The target is a DeoR family transcriptional regulator from Pseudomonadota.

Target sequence: MTAIHLPEERQTAILALLREQGRVLSAELAATWGISEDSVRRDLRELARQGLCRRVYGGALSLLTPPEALPTRIGQDEAAKQTLGLAAARLVQRGQLLLLDAGSTNLAIAQALPTDLDLTVATNAPVIAAALLQRPGIRVLMIGGLAAPESGACLGARALRDLRGVRADLAFLGTCALAVETGVTGFDLEEAEFKVAVAEQSGQVAVAVTAEKLDSVAFYHVLRLDQLNHLVLEPGLSEERLQPYRDAGLQLHSLASDR

Starting nanobody binder, numbered sequentially along its chain: QVQLVESGGGLVQAGGSLRLSCGASGTTLSSTANGWYRQASGKQRELVASILRGGFTMYADSVKGRFTISRDNAKNTVYLQMNSLKPEDTAVYYCKAVKVRFGGADEYWGQGTQVTVSS

Predicted complex (target, then binder):
């Protein structure tokens, strides 16, 4: 009769919940729905076997698919990305060298940077470099080589060689998923490896993520959560979602609710 | 001491409406997941409606479109609005609160309120 007695109906509800809020907790579902936690875990195992979620201790995370190519993404969610860019720009300090890798959110950060702080920006993304060259007062260091068509990023051996000569004060890692359990994860292997190298060359590391990428996981490991220093977010996320990140020691930033 | 107290039950004619209330003390319902259950005479207790901590709602098929669960943080109260009532909705209705903790969840129940729907 009710959805809780038919595994297919439960799994449909669990998928809807993952889509809506990114994370499910087995104990919460079991207790609230009046079913065994083993039944919920069995459902999560089946959904994970189908590639529809990632199991973690105590529950599951939304499993994100690879993003569309960069030119398509630049036109998407512009207001959210502009808000993230403005919030991220508040982290920079006079005289810093920044690293921005490819991504439409990082493009928004580049467009929001102050021009009167004697900043230098290193980037492997031609689109970001082009945007920065239109901003007087910011020096651009291009990390180069053959640009990948999908990401708009230079990722090969030449880019890595150029990156070894850079020591950044602050890096922003683009195009990432983030969760407490899995840290920073990326969608493409070469991009993930480049982001690891960016973090190794940087004093502090920040990620600006849209709400859909929070409490989610992608395919390739980039950083553990304890290697991340700053998290830039859209306003209006509940404190319930944010508290685990604060507890992990991250500094959280947003325009509406500076914390 | 968490206490849940249901109210708003009673006798109503078929097609009528009732609003059940579940007031809480000893916890803040906005930080809990909540459920309404019912138990008709001689039957097992069944989930009627739930609202998770994030606000996601789910309803039993037998009540979809007729019942609405909601939570009022200012009054620390969970409601069940029951419209278009049918005789088969006759049952004792129980409020449940679920408080998530590390490694598990704690469950709290009210004592129940009777709803009787006459033909």
């Amino acid at each position: 009769m009710t959805a809780i007695h038919l595994p297919e109906e439960r799994q449909t509800a669990i998928l809807a919940l993952l889509r809506e809020q990114g994370r499910v907790l087995s104990a919460e579902l079991a207790a609230t729905w009046g079913i065994s936690e083993d039944s919920v875990r069995r459902d999560l195992r089946e959904l994970a076997r189908q590639g529809l979620c990632r199991r973690v201790y105590g529950g599951a995370l939304s499993l994100l698919t690879p993003p569309e190519a960069l030119p398509t993404r630049i036109g998407q969610d512009e207001a959210a990305k502009q808000t993230l860019g403005l919030a991220a720009a508040r982290l920079v300090q006079r005289g810093q060298l920044l690293l921005l890798d490819a991504g439409s959110t990082n493009l928004a950060i580049a467009q929001a940077l102050p021009t009167d702080l004697d900043l230098t920006v290193a980037t492997n993304a031609p689109v970001i470099a082009a945007a920065l060259l239109q901003r007087p007062g910011i020096r651009v260091l291009m990390i180069g080589g053959l640009a990948a068509p999908e990401s708009g990023a230079c990722l090969g051996a030449r880019a890595l060689r150029d990156l070894r000569g850079v020591r950044a004060d602050l890096a922003f890692l683009g195009t990432c998923a983030l969760a407490v359990e899995t840290g920073v994860t990326g969608f493409d292997l070469e991009e993930a490896e480049f982001k690891v190298a960016v973090a190794e060359q940087s004093g502090q590391v920040a990620v600006a993520v849209t709400a859909e990428k929070l409490d989610s996981v992608a395919f390739y490991h980039v950083l553990r959560l304890d290697q991340l220093n700053h998290l830039v977010l859209e306003p209006g996320l509940s404190e319930e979602r944010l508290q685990p990140y604060r507890d992990a020691g991250l500094q959280l930033h947003s325009l509406a609710s500076d914390r | 001491q968490v206490q849940l107290v249901e109210s708003g039950g009673g006798l109503v004619q078929a097609g009528g409406s009732l609003r059940l209330s579940c007031g809480a003390s000893g916890t803040t319902l906005s930080s809990t997941a909540n459920g309404w259950y019912r138990q008709a005479s001689g039957k097992q207790r069944e989930l009627v409606a739930s609202i998770l901590r994030g606000g996601f709602t789910m309803y039993a098929d037998s009540v979809k479109g007729r019942f609405t669960i909601s939570r009022d943080n200012a009054k620390n109260t969970v409601y069940l609005q029951m419209n278009s009532l049918k005789p088969e909705d006759t049952a004792v209705y129980y409020c449940k609160a679920v408080k998530v903790r590390f490694g598990g969840a704690d469950e709290y129940w009210g004592q129940g309120t009777q709803v009787t729907v006459s033909s």

All structures and binding effects here are computed predictions, not measurements.

## Leu52→Glu

Q: The binder's Leu52, in CDR2, rests against target Leu17, Leu29 and Thr32. How is binding affected by Leu52→Glu?

A: Negatively, the prediction says, so the starting design remains the parent sequence. No reliable pose emerges, but burying a charge against two leucines is probably costly.

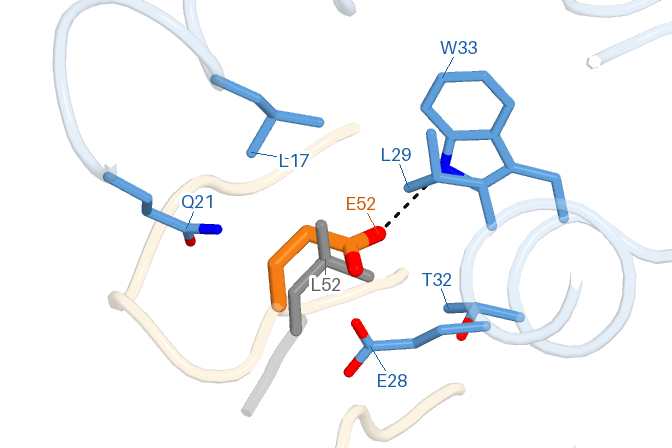
Leu52→Glu near target Leu17, Leu29 and Thr32, with the old side chain gray, the new one orange and target residues blue. The close-ups each come from a single predicted structure, whose polar contacts are dashed; the text goes by what most predictions agree on, which may be fewer bonds.

## Ser50→Leu

Q: Ser50, in the binder's CDR2, hydrogen-bonds to target Trp33. Is the Ser50→Leu variant worth pursuing for binding?

A: No, it is predicted to bind far worse. Its placement is uncertain, but leucine's side chain cannot make that hydrogen bond and may be too bulky.

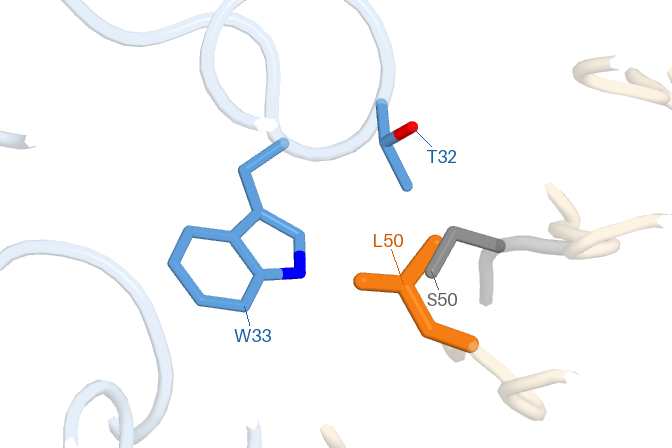
Ser50→Leu beside target Thr32 and Trp33.

## Leu52→Lys

Q: Could Leu52→Lys, at the binder's contact with target Leu17, Leu29 and Thr32, weaken the interaction?

A: Yes, it is expected to weaken it greatly, and no dependable complex emerges. Since both charges lose here, the patch's oily character probably explains it.

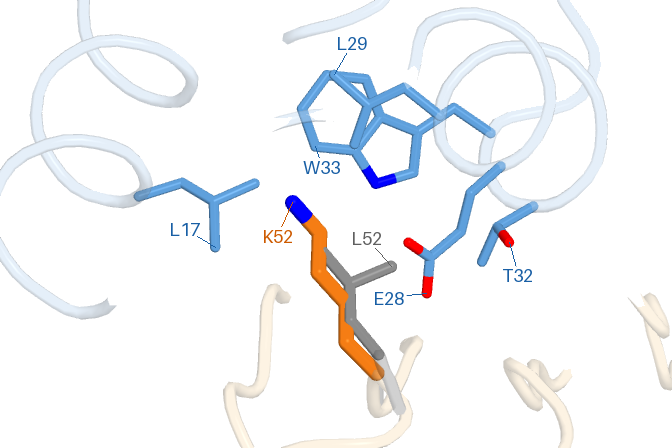
Leu52→Lys overlaid on the parent's pose, near target Leu17, Leu29 and Thr32.

## Val98→Leu and Ala105→His

Q: In the binder's CDR3, Val98 touches target Ala31 and Thr32, while Ala105 touches target Ala27. Where does Val98→Leu with Ala105→His belong: stronger binder, weaker binder, or no change?

A: Weaker binder, by a large predicted margin. The new contacts are unresolved. Larger side chains may crowd the target helix, though neither swap can be blamed alone.

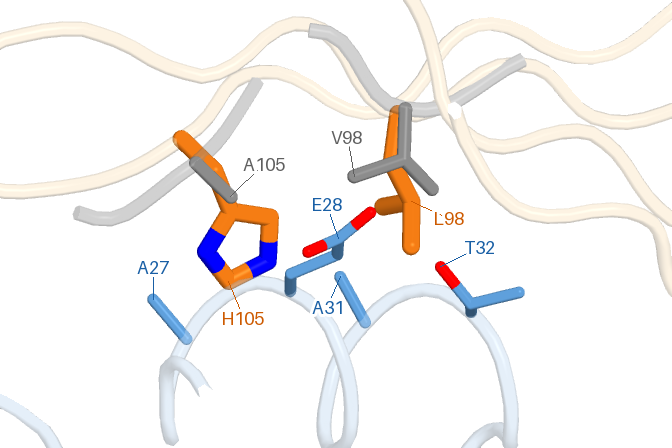
Val98→Leu and Ala105→His overlaid on the parent's pose, near target Ala27, Ala31 and Thr32.

## Ala33→Pro and Ser50→Gln

Q: Binder Ala33, in CDR1, lies against target Glu28 and Thr32, and binder Ser50 hydrogen-bonds to target Trp33. Does the variant with Ala33→Pro and Ser50→Gln gain or lose affinity?

A: It loses much of its predicted affinity and has no trustworthy pose. Proline might distort the backbone, glutamine might be too long, or both.

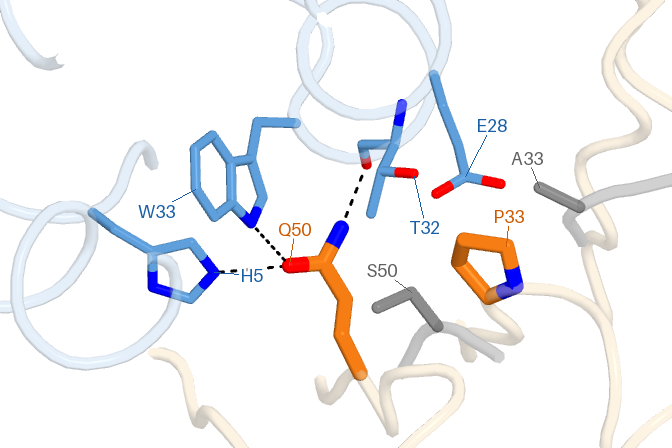
Ala33→Pro and Ser50→Gln near target Glu28, Thr32 and Trp33.

## Phe102→Pro

Q: Phe102, in the binder's CDR3, makes no lasting contact with the target. What does Phe102→Pro do to binding?

A: It strengthens predicted binding, and this variant becomes the parent sequence. Pro102 has no lasting contact either, so contacts do not explain the gain. Proline may stiffen the loop in a useful shape.

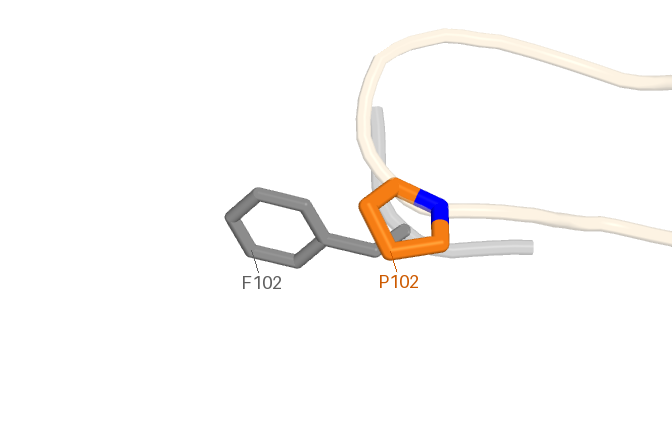
Phe102→Pro, with no target residue close enough to draw.

## Leu52→Phe

Q: In the new parent sequence, binder Leu52 touches target Leu17, Glu28, Leu29 and Thr32. How is binding affected by Leu52→Phe?

A: Negatively, as modelled, so leucine stays. The ring trades target Glu28 for Trp33, while binder Val98 and Val100 gain target Glu28 and Leu25, respectively. However, binder Ser50 loses its hydrogen bond to target Trp33, and binder Arg53 loses its packing and backbone hydrogen bond with target Glu28. The bigger ring seems to displace its neighbors.

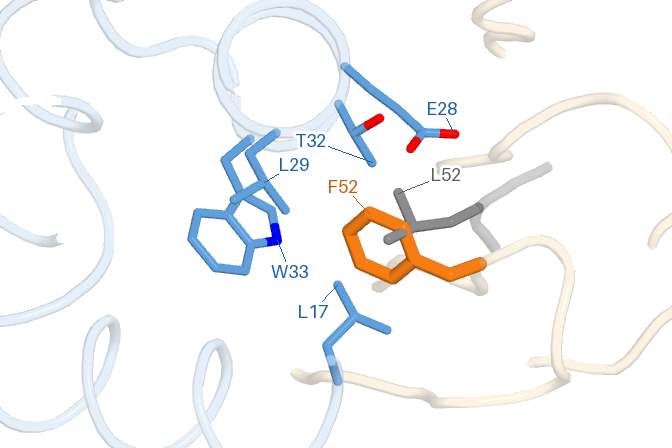
Leu52→Phe among target Leu17, Leu29, Thr32 and Trp33.

## Leu52→Phe and Arg53→Gly

Q: Next to binder Leu52 and its oily patch, binder Arg53 forms salt bridges with target Glu28 and Glu240, plus a backbone hydrogen bond to that Glu28. Is Leu52→Phe with Arg53→Gly worth pursuing?

A: No, its computed binding is far worse. Phe52 keeps leucine's contacts and adds target Trp33, but Gly53 holds on to nothing. The drop exceeds that of Leu52→Phe alone, suggesting that arginine's grip on the glutamates matters.

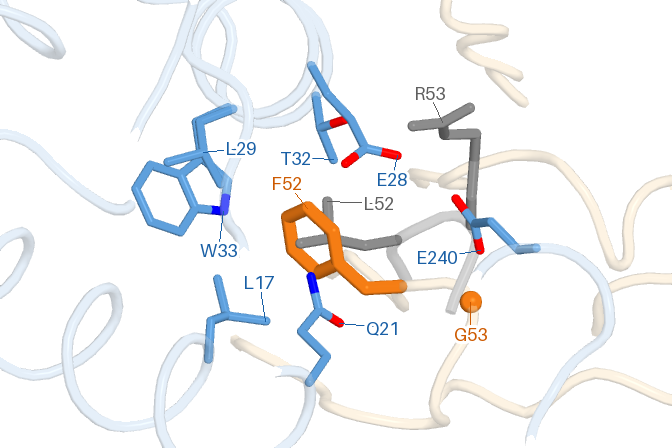
Leu52→Phe and Arg53→Gly near target Leu17, Glu28, Trp33 and Glu240.

## Ser50→Arg and Ala105→Gly

Q: Binder Ser50 hydrogen-bonds to target Trp33, and binder Ala105 meets target Ala27. Could Ser50→Arg with Ala105→Gly weaken the interaction?

A: Yes, severe weakening is predicted, with no settled pose. Arginine may not fit serine's space, echoing the other bulky replacements there, but glycine could also loosen CDR3.

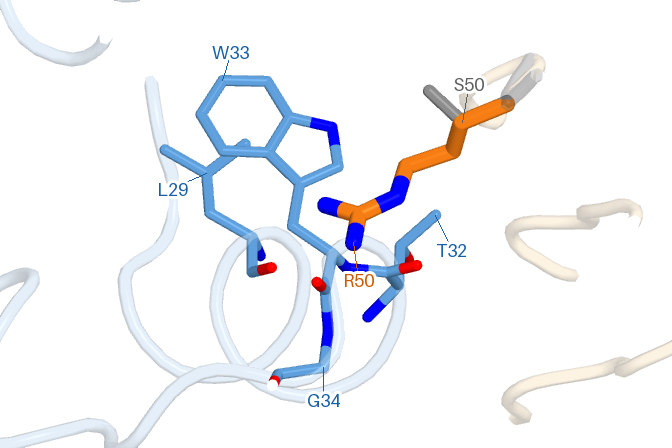
Ser50→Arg overlaid on the parent's pose, near target Thr32 and Trp33.

## Leu52→Lys and Arg53→Asn

Q: Binder Leu52 covers target Leu17 and Leu29, while binder Arg53 pairs with target Glu28 and Glu240. Which bin fits Leu52→Lys with Arg53→Asn: stronger, weaker, or no change?

A: Much weaker, by prediction, and the binder cannot be placed reliably. Lysine already fares badly alone, so any added cost of removing arginine's charge is unclear.

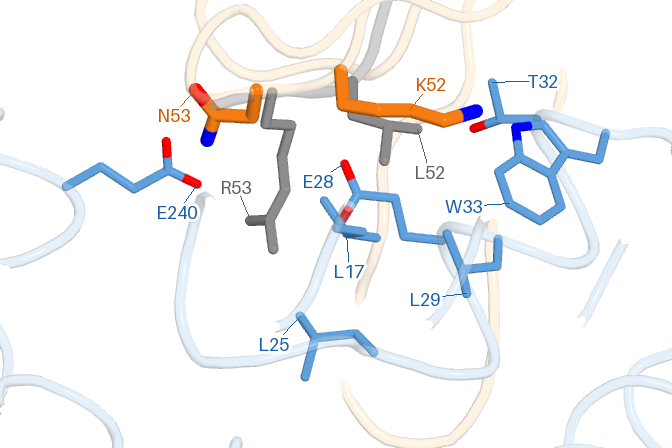
Leu52→Lys and Arg53→Asn overlaid on the parent's pose, near target Leu17, Glu28, Leu29 and Glu240.

## Leu52→Ile

Q: Binder Leu52 reaches target Leu17, Glu28, Leu29 and Thr32. Does the Leu52→Ile variant gain or lose affinity?

A: It loses predicted affinity. Isoleucine retains only target Leu17, binder Phe56 loses that same residue, and binder Arg53 loses its backbone hydrogen bond. New contacts, including a salt bridge from binder Lys64 to target Glu9, apparently do not compensate. Branching nearer the backbone probably suits this patch less well.

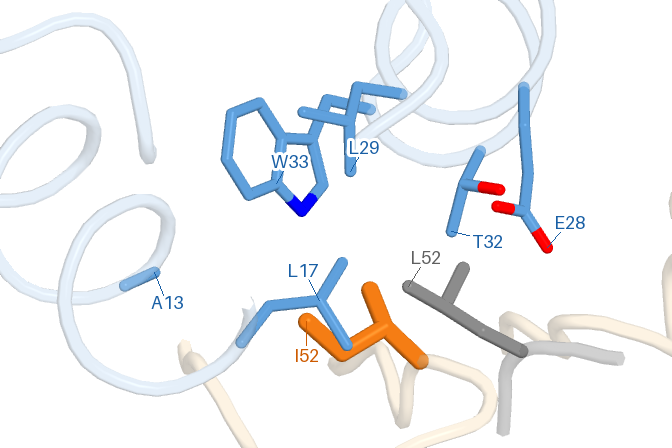
Leu52→Ile near target Leu17, Glu28, Leu29 and Thr32.

## Leu52→Ile and Glu107→Asp

Q: Binder Leu52 sits on the target's leucine patch, and Glu107, in CDR3, leans on target Ala31. What does Leu52→Ile with Glu107→Asp do to binding?

A: It sharply weakens modelled binding and leaves the pose uncertain. The loss is larger than with Leu52→Ile alone, so aspartate seems to add harm, perhaps by being too short to reach target Ala31.

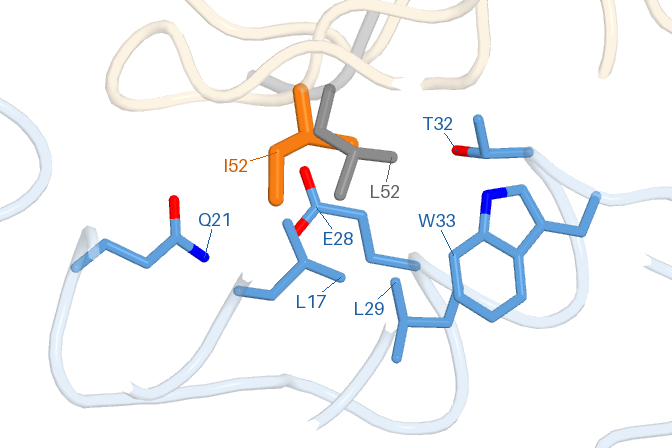
Leu52→Ile in this paired variant, near target Leu17, Leu29 and Thr32.

## Met58→Tyr and Val100→Leu

Q: The binder's Met58, in CDR2, contacts target Ile4, Ala13 and Trp33, and its Val100, in CDR3, touches target Glu28. How is binding affected by Met58→Tyr with Val100→Leu?

A: Positively, in the prediction, and both swaps join Pro102 in the parent sequence. Tyr58 keeps methionine's partners, while Leu100 adds target Ala27, which binder Ala105 gives up. Fuller packing may explain the gain, but neither swap is tested alone.

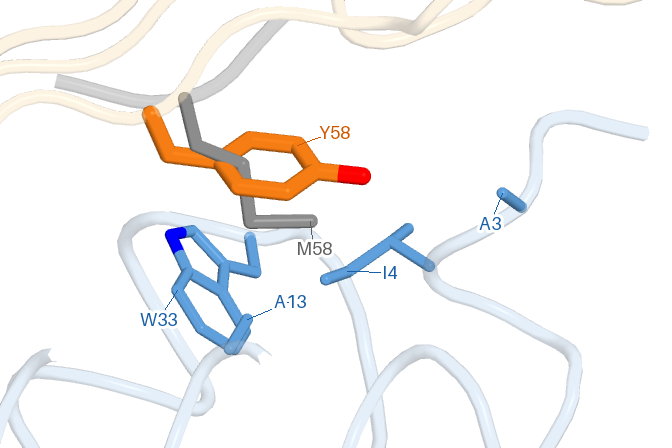
Met58→Tyr near target Ile4, Ala13 and Trp33.

## Ser31→Thr and Gly54→Lys

Q: The binder's Ser31, in CDR1, only grazes target Glu240, and its Gly54, in CDR2, brushes target Gln21 and Ser238. Is Ser31→Thr with Gly54→Lys worth pursuing?

A: Yes, it is expected to bind better, and both swaps are kept. Lys54 makes a backbone hydrogen bond to target Gln21, Thr31 has no persistent contact, and binder Arg53 no longer rests against target Glu240. The new bond may help, though the swaps' effects cannot be separated.

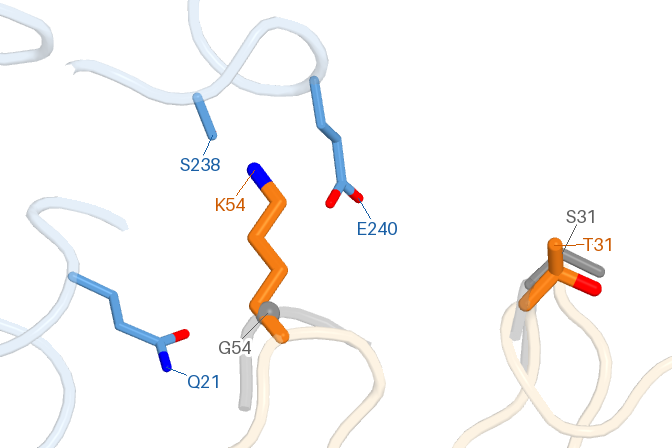
Ser31→Thr and Gly54→Lys near target Gln21, Ser238 and Glu240.

## The resulting design

The best design carries Ser31→Thr, Gly54→Lys, Met58→Tyr, Val100→Leu and Phe102→Pro. It is predicted to bind far better than the start, with moderate confidence in its interface.

Final sequence: QVQLVESGGGLVQAGGSLRLSCGASGTTLSTTANGWYRQASGKQRELVASILRKGFTYYADSVKGRFTISRDNAKNTVYLQMNSLKPEDTAVYYCKAVKLRPGGADEYWGQGTQVTVSS

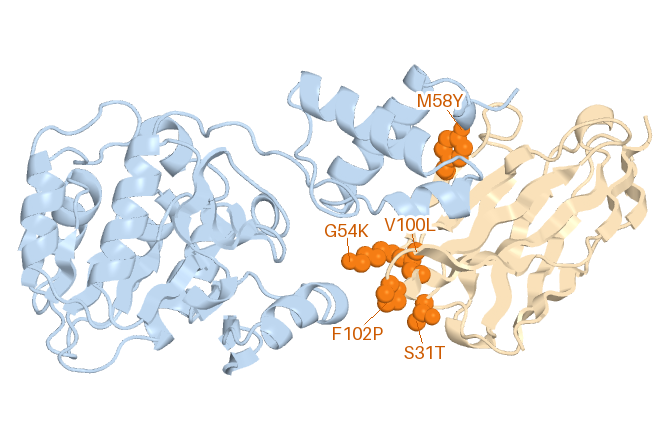
The final complex, with the target pale blue, the binder pale orange and changed side chains as orange spheres.

## What this target wants

The predictions favor a CDR2 fitted closely to the target's helices. Binder position 50 suits a small serine that hydrogen-bonds to target Trp33, position 52 a leucine against target Leu17 and Leu29, and position 53 an arginine paired with target Glu28. Binder Tyr37 and Lys96, never varied, add hydrogen bonds to the target's backbone.

They also favor Pro102 in the binder's CDR3, Lys54 together with Thr31, and Tyr58 together with Leu100. In the final model, that tyrosine also hydrogen-bonds to the backbone of target Ile4.

They disfavor charge, a ring or altered branching at binder position 52, bulk at 50 and, at least alongside swaps at 52, removing Arg53 or shortening Glu107. Proline at binder position 33, leucine at 98 and replacements at 105 deserve caution, though each loses only as part of a pair.